The binder, an antibody Fv, covers a patch of helices and neighbouring loops on an actinomycete enamine/imine deaminase. VL lies mainly against the helices, while VH reaches across to the loops, including one near the target's N-terminus. Every structure here is a computed model, and every binding outcome is a prediction drawn from such models.

Target sequence: MTDGKPEFLLPDGVHAPPANTYSHAVVAGGVVYVAGQVGIDPSGKLLEGFEAQATQALENLSAVLTAAGAKLGDVVKVQVLVSEPSDAATYRGLREKYLPQRPASTLYAPKAFAIPGLLFEIEAIAVPSSR

Starting design: VH: EVQLQQSGPELVKPGASVKMSCKASGYDFSPYLTHWVKQKPGQGLEWIGYIFPSKGKIKYNEKFKGKATLTSDKSSSTAYMELSSLTSEDSAVYYCARGNIFDYWGQGTLVTVSA VL: DIVMTQSPATLSVTPGDRVSLSCRASQSSRVTVHWYRQKSHESPRLLIKYDFILASGIPSRFSGSGSGSDFTLSINSVEPEDVGVYYCQNQTGTTATFGSGTKLEIK

A model of the two together, with the target as the first chain:
Amino acid sequence: MTDGKPEFLLPDGVHAPPANTYSHAVVAGGVVYVAGQVGIDPSGKLLEGFEAQATQALENLSAVLTAAGAKLGDVVKVQVLVSEPSDAATYRGLREKYLPQRPASTLYAPKAFAIPGLLFEIEAIAVPSSR
Amino acid sequence: EVQLQQSGPELVKPGASVKMSCKASGYDFSPYLTHWVKQKPGQGLEWIGYIFPSKGKIKYNEKFKGKATLTSDKSSSTAYMELSSLTSEDSAVYYCARGNIFDYWGQGTLVTVSA
Amino acid sequence: DIVMTQSPATLSVTPGDRVSLSCRASQSSRVTVHWYRQKSHESPRLLIKYDFILASGIPSRFSGSGSGSDFTLSINSVEPEDVGVYYCQNQTGTTATFGSGTKLEIK
């Protein structure tokens, strides 16, 4: 699982970061670091509406974790950004579905996202259990 | 609505080749993986490989290297699979499916290899 | 190379029964499992993704669970339209391996 060097991942079937400027995940020291996942589908389309974006972001997270040899259940820490504080209730429903293990969490509503139109973003740290 | 429309059934002789198609509609074809799956009559599913048109990437199950050739045409949103040197073991229904998980499937193409 | 073993091969049930279908991976390393149902003369249909997430439009009577190498698809009250063959599928990156299938039929 670890070979002493970080592994940088851009999984097939997840929309690549803008201009290939960062990795979707880095595996290092037995830990998986997942870059912020957003509501963009494989075609690069930003979905409309908070719930659609949050669902797609969680699907992207699932795909990235799988490519990294990890699972949703391995997520120990998340940072979650929502467009409005009132969207937190919708996110919590999705979190119960996708992350029932209740990872350590920071949730806040930023003044703005770096990409126009984003309503949701989730970054994660996962620790795969021993083989 | 997302659809994968496959070409019709093929009756072919041993030793020949066959090329079948999978036309995508209702979504942007090139950034999605298109997978191919074999099912012999009365049997289970066997993964053949995928094509990733936007990156030009193809991956095969080792069992099907040399048997199957995957191609695509982005302008027509169509994936193709060619099977070569056909034998009776190639008689099956062949499906195409979309994505990292197979959330949409074509209706299947029946290939019958008969002397 | 991961082999996915499904059991039982055939399961005969009465509508309303609670059923569990088993899928076991040949290695103990972590695997991700998806589940499909194939009705007679139809294409497979995705039911469960990433071990336990219901696919869009799938009734809540279906659920998935599992860890390590052992995975289960459960139907808490079987309905007649649930007849078909159920396949588990291991995903390793973008490659796939299907189990042998469990045929679900009504008595």
């Amino acid at each position: 699982m670890t070979d002493g060097k970080p592994e940088f991942l851009l999984p097939d079937g997840v929309h690549a970061p803008p201009a290939n400027t960062y990795s979707h995940a880095v595996v290092a020291g037995g830990v998986v670091y997942v870059a912020g996942q957003v509501g963009i589908d494989p075609s690069g389309k930003l979905l409309e509406g908070f719930e659609a974006q949050a669902t797609q972001a969680l699907e992207n997270l699932s795909a990235v974790l799988t490519a990294a040899g990890a699972k949703l259940g391995d997520v120990v820490k998340v940072q979650v950004l929502v467009s409005e504080p009132s969207d937190a209730a919708t996110y919590r429903g999705l979190r119960e579905k996708y992350l029932p293990q209740r990872p350590a969490s920071t949730l806040y509503a930023p003044k703005a996202f770096a990409i126009p139109g984003l309503l949701f973003e989730i970054e994660a740290i996962a620790v795969p259990s021993s083989r | 609505e997302v659809q994968l429309q496959q070409s019709g059934p093929e009756l072919v002789k041993p030793g020949a080749s066959v090329k079948m198609s999978c036309k995508a509609s209702g979504y942007d074809f090139s950034p999605y993986l298109t997978h191919w799956v074999k099912q012999k009559p009365g049997q289970g599913l066997e993964w053949i490989g995928y094509i990733f048109p936007s990156k030009g990437k193809i991956k095969y199950n080792e069992k099907f290297k040399g048997k199957a050739t995957l191609t695509s045409d982005k302008s027509s949103s169509t994936a193709y699979m060619e099977l070569s040197s056909l034998t009776s073991e190639d008689s099956a229904v062949y499906y195409c499916a979309r994505g990292n998980i197979f959330d949409y499937w074509g209706q299947g193409t029946l290939v019958t290899v008969s002397a | 190379d991961i082999v996915m073993t499904q059991s039982p091969a055939t399961l005969s049930v009465t509508p309303g029964d609670r059923v569990s279908l088993s899928c076991r991976a040949s290695q103990s390393s972590r695997v991700t499992v998806h589940w499909y149902r194939q009705k007679s003369h139809e294409s497979p249909r995705l039911l469960i993704k990433y071990d336990f997430i219901l696919a869009s439009g799938i009734p809540s009577r279906f659920s998935g669970s599992g860890s390590g190498s052992d995975f289960t698809l459960s139907i808490n009250s079987v309905e007649p339209e649930d007849v078909g063959v159920y396949y588990c599928q291991n995903q390793t990156g973008t490659t796939a391996t299907f189990g042998s299938g469990t045929k679900l039929e009504i008595k």

Numbering runs sequentially along each chain and follows no antibody scheme. Binder residues are marked VH or VL, and unmarked residues belong to the target.

## Mutant 1: VL position 94

The first mutation is VL p.Thr94Tyr, in CDR-L3, where the threonine only grazes Asp12. The modelled interface deteriorates sharply relative to the starting design.

Locally, the tyrosine looks comfortable, lying against Asp12 and hydrogen bonding to its backbone. Elsewhere, though, VL Thr32 loses Thr66 and VL Phe52 loses Leu72. In this setting, reaching the loop may come at the cost of VL's fit against the helices.

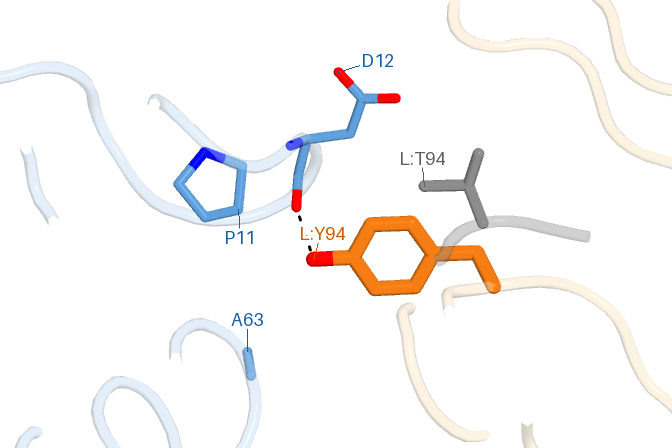
VL p.Thr94Tyr near Pro11, Asp12 and Ala63, with the old side chain in gray, the new one in orange and target residues in blue. Dashes in these pictures mark polar contacts in a single prediction; only those that persist from model to model count as bonds in the text.

## Mutant 2: VL position 32

VL p.Thr32Val changes a CDR-L1 residue that rests on the helical Thr66. This mutant scores below the starting design.

Valine has nearly the shape of threonine, with a methyl replacing the hydroxyl, yet it settles against Lys71 instead of Thr66. Giving up the helix contact plausibly costs more than the new contact returns.

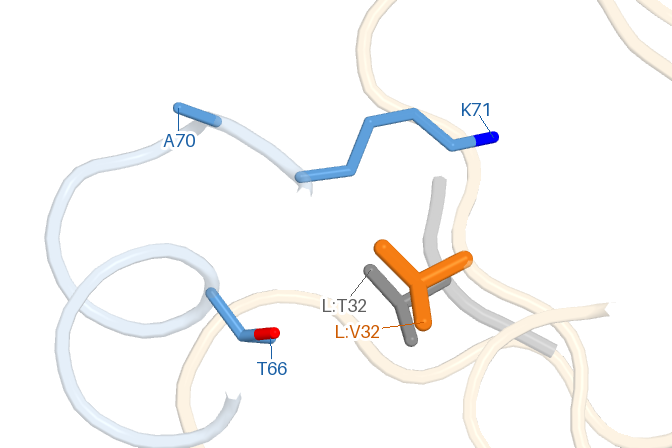
VL p.Thr32Val beside Thr66, Ala70 and Lys71.

## Mutant 3: VL position 32

VL p.Thr32Leu puts a longer aliphatic side chain in place of the same threonine on Thr66. It comes out far behind the starting design in the prediction.

The complex cannot be modelled with confidence, so there are no new contacts to interpret. Leucine reaches farther than threonine or valine and branches later, and the space here may suit only a compact, beta-branched residue.

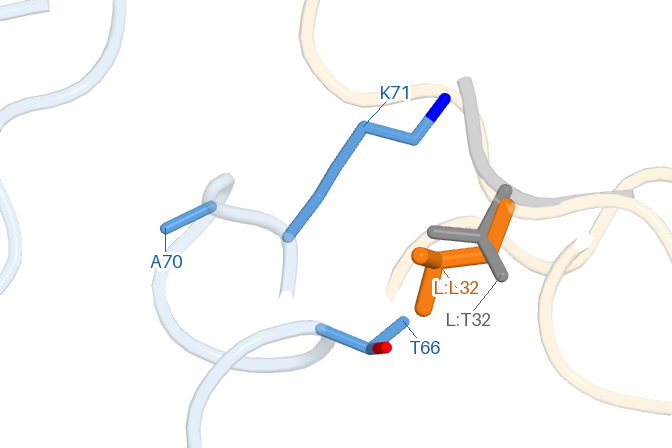
VL p.Thr32Leu laid onto the earlier design's pose, with Thr66, Ala70 and Lys71.

## Mutant 4: VL position 30

VL p.Arg30His replaces a CDR-L1 arginine that lies along Lys71, forms a salt bridge with Asp74 and hydrogen bonds to Ser129. Against the starting design, the modelled interface deteriorates.

Histidine finds a hydrogen bond to the Gly69 backbone and touches Pro128, but keeps none of the arginine's partners. VL Phe52 also slips off Leu72. A shorter, mostly neutral side chain is probably a poor substitute for one that can carry a positive charge out to Asp74.

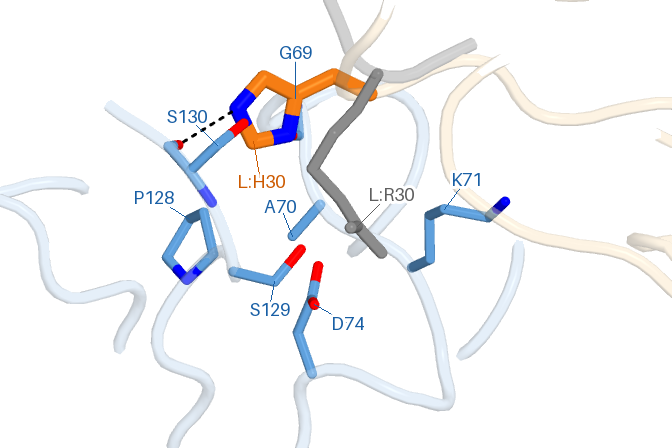
VL p.Arg30His among Gly69, Lys71, Asp74, Pro128 and Ser129.

## Mutant 5: VL position 50

In CDR-L2, VL p.Tyr50Trp enlarges a ring that sits on the helix at Ser62 and Ala63. The mutant scores about level with the starting design, which stays in place.

Tryptophan covers the same small residues and adds a hydrogen bond to Glu59, while VL Thr32 loses its contact with Thr66. Gain and loss may roughly cancel. This shallow stretch of helix appears to accept either aromatic ring.

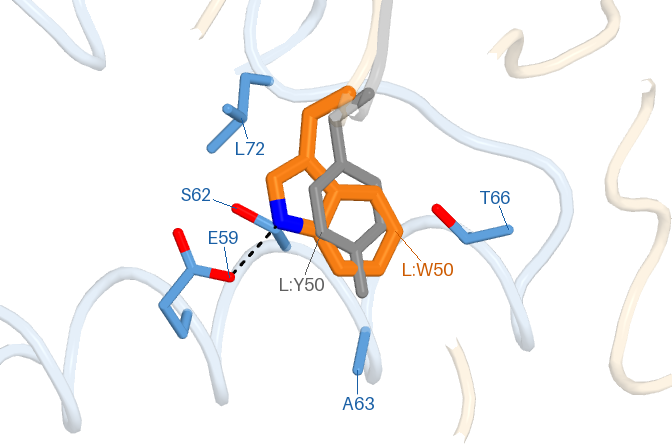
VL p.Tyr50Trp against Glu59, Ser62, Ala63, Thr66 and Leu72.

## Mutant 6: VH position 100

VH p.Asn100Gly removes a CDR-H3 side chain from a residue that hydrogen bonds to the Asp12 backbone and touches Gly13. The prediction puts it behind the starting design.

Glycine makes no consistent contact with the target, and a new contact between VL Arg30 and Pro128 does not make up the difference. The likely cost is an unfilled space, perhaps along with a more flexible CDR-H3.

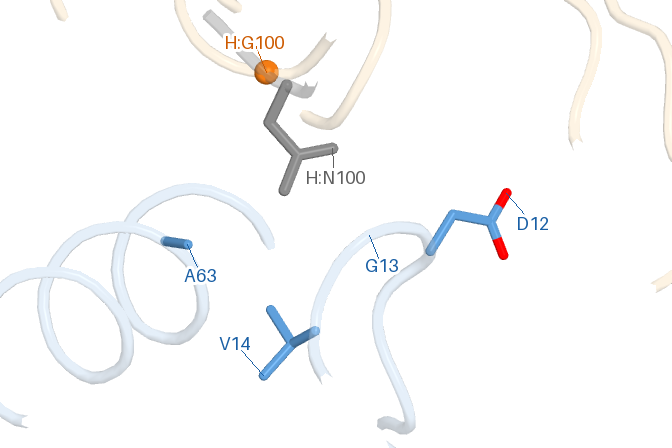
VH p.Asn100Gly near Asp12, Gly13, Val14 and Ala63.

## Mutant 7: VL position 49

VL p.Lys49Tyr alters the framework just before CDR-L2, where the lysine lies against Glu59 and forms a salt bridge with it. The mutant scores far below the starting design.

No reliable binding pose emerges. Tyrosine cannot supply the positive charge and puts a rigid ring where a flexible chain was, either of which could explain the result. Although it is a framework residue, this lysine seems to be a working part of the binding site.

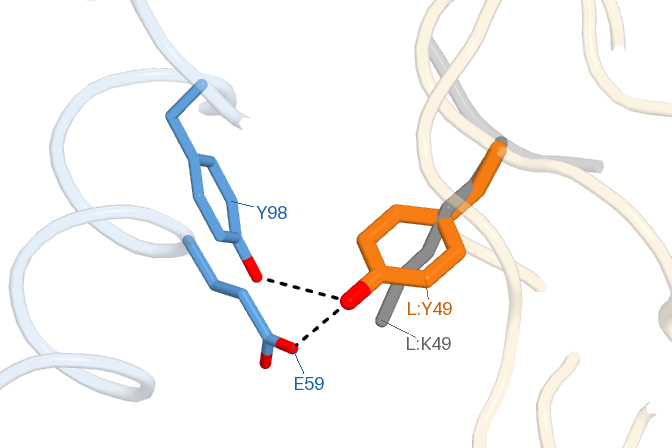
VL p.Lys49Tyr with Glu59 and Tyr98.

## Mutant 8: VL positions 51 and 91

This mutant combines VL p.Asp51Tyr + VL p.Gln91Glu. The aspartate, in CDR-L2, forms a salt bridge with Lys71, and the glutamine, in CDR-L3, rests on Thr66. The modelled interface deteriorates severely from that of the starting design.

Again the pose is too uncertain to read. One mutation removes the countercharge for Lys71, and the other brings a carboxylate to an uncharged part of the helix, where it may be costly to bury. Neither is tested alone, so their effects cannot be separated.

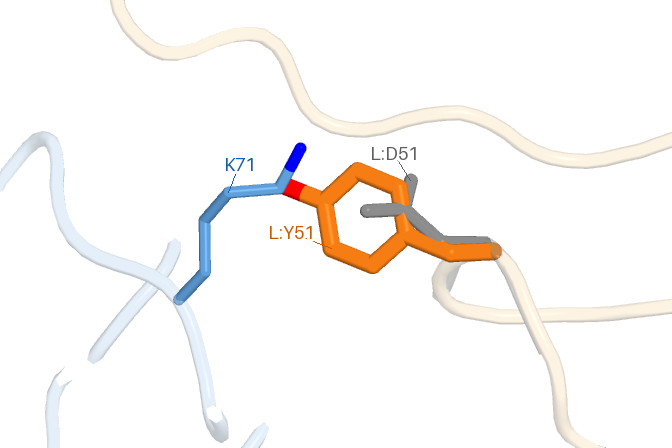
VL p.Asp51Tyr laid onto the earlier design's pose, next to Lys71.

## Mutant 9: VH position 50

VH p.Tyr50Trp exchanges a CDR-H2 tyrosine that hydrogen bonds to Asp12. In the prediction it falls a long way behind the starting design.

Tryptophan makes only glancing contact with Asp12, and VH Lys57 no longer packs against that residue either. The tyrosine hydroxyl is presumably well placed for the aspartate, whereas the indole offers its donor at a different position and its bulk may disturb the neighbouring side chains.

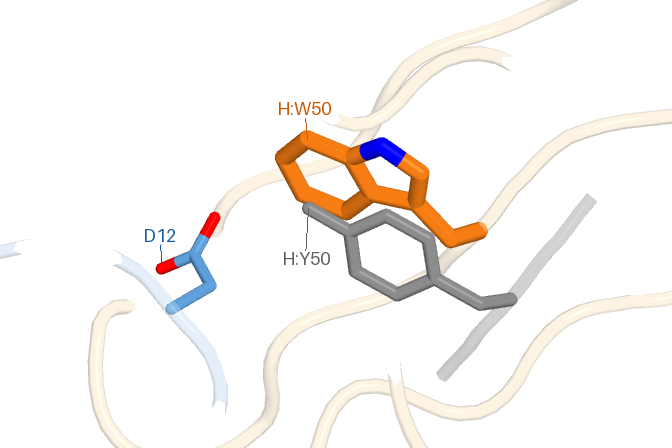
VH p.Tyr50Trp next to Asp12.

## Mutant 10: VL position 53

VL p.Ile53Val trims one carbon from a CDR-L2 residue that sits against Lys97 and Tyr98. The modelled interface improves, and this mutant replaces the starting design as the best design so far.

Valine keeps both partners. In addition, the backbone of VL Leu54 now hydrogen bonds to Lys97, and VL Tyr50 reaches Leu72. The smaller side chain probably lets the whole loop sit closer to the target, so the benefit appears at its neighbours.

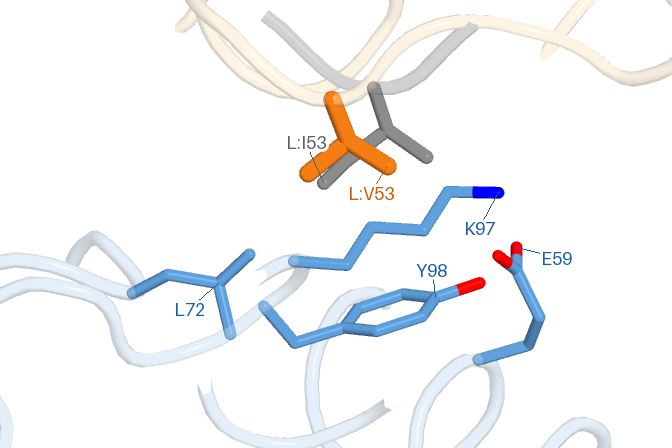
VL p.Ile53Val with Glu59, Leu72, Lys97 and Tyr98.

## Mutant 11: VH position 100

With VL Val53 in place, VH p.Asn100Phe replaces the asparagine that hydrogen bonds to the Asp12 backbone. The mutant scores above the best design so far, and the phenylalanine is carried forward.

The hydrogen bond is gone, but the ring lies on the helix at Ala63 and Thr66, and VH Leu33 picks up Gly13. The methyl groups of alanine and threonine offer a small nonpolar surface, and covering it seems to be worth more than the polar contact. Glycine, by comparison, gives up that bond with nothing to put in its place.

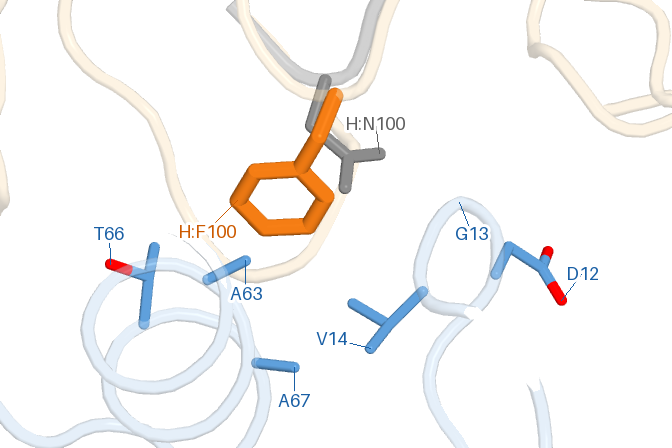
VH p.Asn100Phe among Asp12, Gly13, Ala63, Thr66 and Ala67.

## Mutant 12: VL positions 32 and 94

VL p.Thr32Val + VL p.Thr94Tyr is made on the design carrying VL Val53 and VH Phe100. Beforehand, VL Thr32 rests on Thr66 and VL Thr94 just brushes Asp12. The pair comes out ahead in the prediction, giving a new best design so far.

VL Val32 now touches both Thr66 and Lys71, while VL Tyr94 again lies on Asp12 and hydrogen bonds to its backbone. Each mutation alone scored below the starting design, and each time VL position 32 lost Thr66. Here that contact survives. The two may complement each other, or the earlier mutations may have seated the Fv in a way that accommodates them. Neither is tested singly on this background, so the credit stays with the pair.

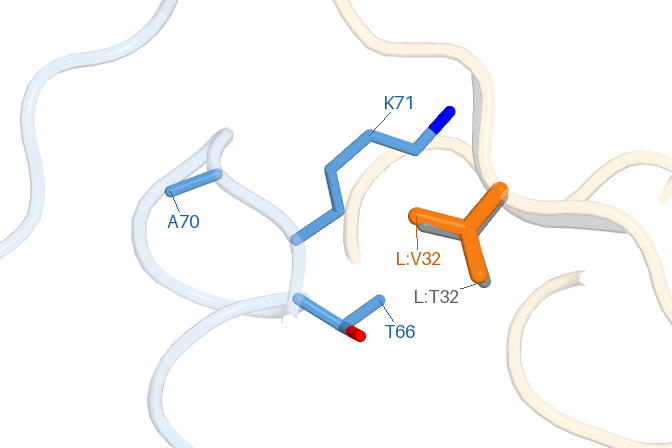
VL p.Thr32Val, one of this mutant's two mutations, beside Thr66, Ala70 and Lys71.

## Mutant 13: VL position 52

VL p.Phe52Tyr adds a hydroxyl to a CDR-L2 ring that now lies against Leu72, Tyr98 and Pro100. The modelled interface is essentially unchanged in quality, and the best design so far keeps its phenylalanine.

Tyrosine stays on Tyr98 and Pro100 and hydrogen bonds to the Tyr98 backbone, but it leaves Leu72. This looks like an even trade of nonpolar contact for a polar one.

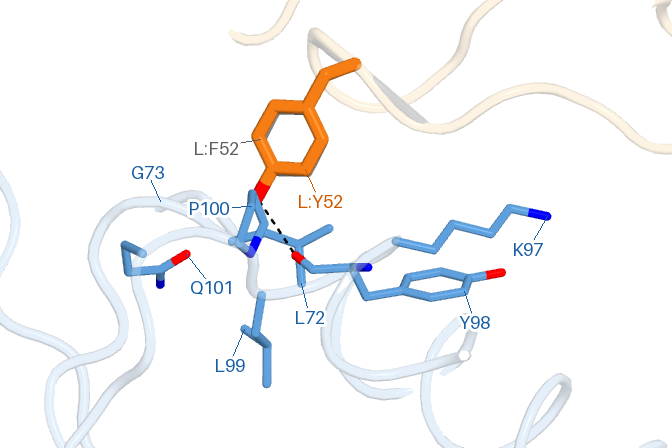
VL p.Phe52Tyr with Leu72, Lys97, Tyr98 and Pro100.

## Mutant 14: VH position 100

VH p.Phe100Met substitutes a flexible hydrophobic chain for the ring, which in the best design so far covers Ala63, Thr66 and Ala67. The mutant scores far below that design and is set aside.

Methionine keeps Ala63 and touches Gly13, but leaves Thr66 and Ala67. A new salt bridge between VH Lys55 and Asp12 does not compensate. Hydrophobicity alone seems insufficient here, and the broad, rigid face of the ring is probably what spans the helix.

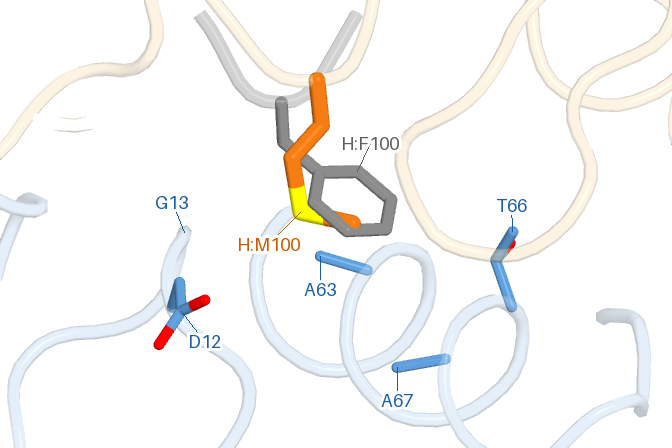
VH p.Phe100Met near Asp12, Gly13, Ala63, Thr66 and Ala67.

## The resulting design

The best design overall is mutant 12, carrying VH p.Asn100Phe + VL p.Thr32Val + VL p.Ile53Val + VL p.Thr94Tyr. It comes out far ahead of the starting design in the prediction, with a confidently modelled interface.

Final design: VH: EVQLQQSGPELVKPGASVKMSCKASGYDFSPYLTHWVKQKPGQGLEWIGYIFPSKGKIKYNEKFKGKATLTSDKSSSTAYMELSSLTSEDSAVYYCARGFIFDYWGQGTLVTVSA VL: DIVMTQSPATLSVTPGDRVSLSCRASQSSRVVVHWYRQKSHESPRLLIKYDFVLASGIPSRFSGSGSGSDFTLSINSVEPEDVGVYYCQNQTGYTATFGSGTKLEIK

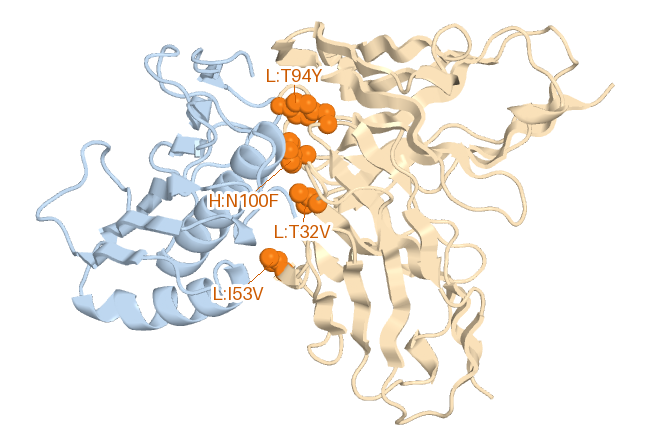
The whole final complex, with the target in pale blue, the binder in pale orange and the side chains that differ from the start as orange spheres.

## What this target wants from a binder

On the helix bearing Ser62, Ala63, Thr66 and Ala67, the predictions favor aromatic rings: phenylalanine at VH 100, and tyrosine or tryptophan at VL 50. Beside Thr66, VL 32 should stay compact. Valine there and tyrosine at VL 94 are favored together in the presence of VL Val53 and VH Phe100, but not singly in the starting design. Around Leu72, Lys97, Tyr98 and Pro100, the preference is for phenylalanine or tyrosine at VL 52, followed by valine rather than isoleucine at VL 53.

The charged residues appear to need well-placed partners. Asp12 is held by a hydrogen bond from VH Tyr50 and a salt bridge from VH Lys57, with VH Leu33, VH Phe52 and VL Tyr94 around it. Glu59 pairs with VL Lys49, and Lys71 with VL Asp51, although that aspartate is never changed alone. Arginine is favored over histidine at VL 30 in the starting design, but is not among the final contacts. CDR-H1 covers Pro42 and Ser43, and its preferences are untested.

The predictions argue against leucine at VL 32, tryptophan at VH 50, glycine or methionine at VH 100, tyrosine at VL 49, and the combination of VL Tyr51 with VL Glu91. More generally, they favor new contacts that leave the existing fit against the helices intact, particularly at Thr66.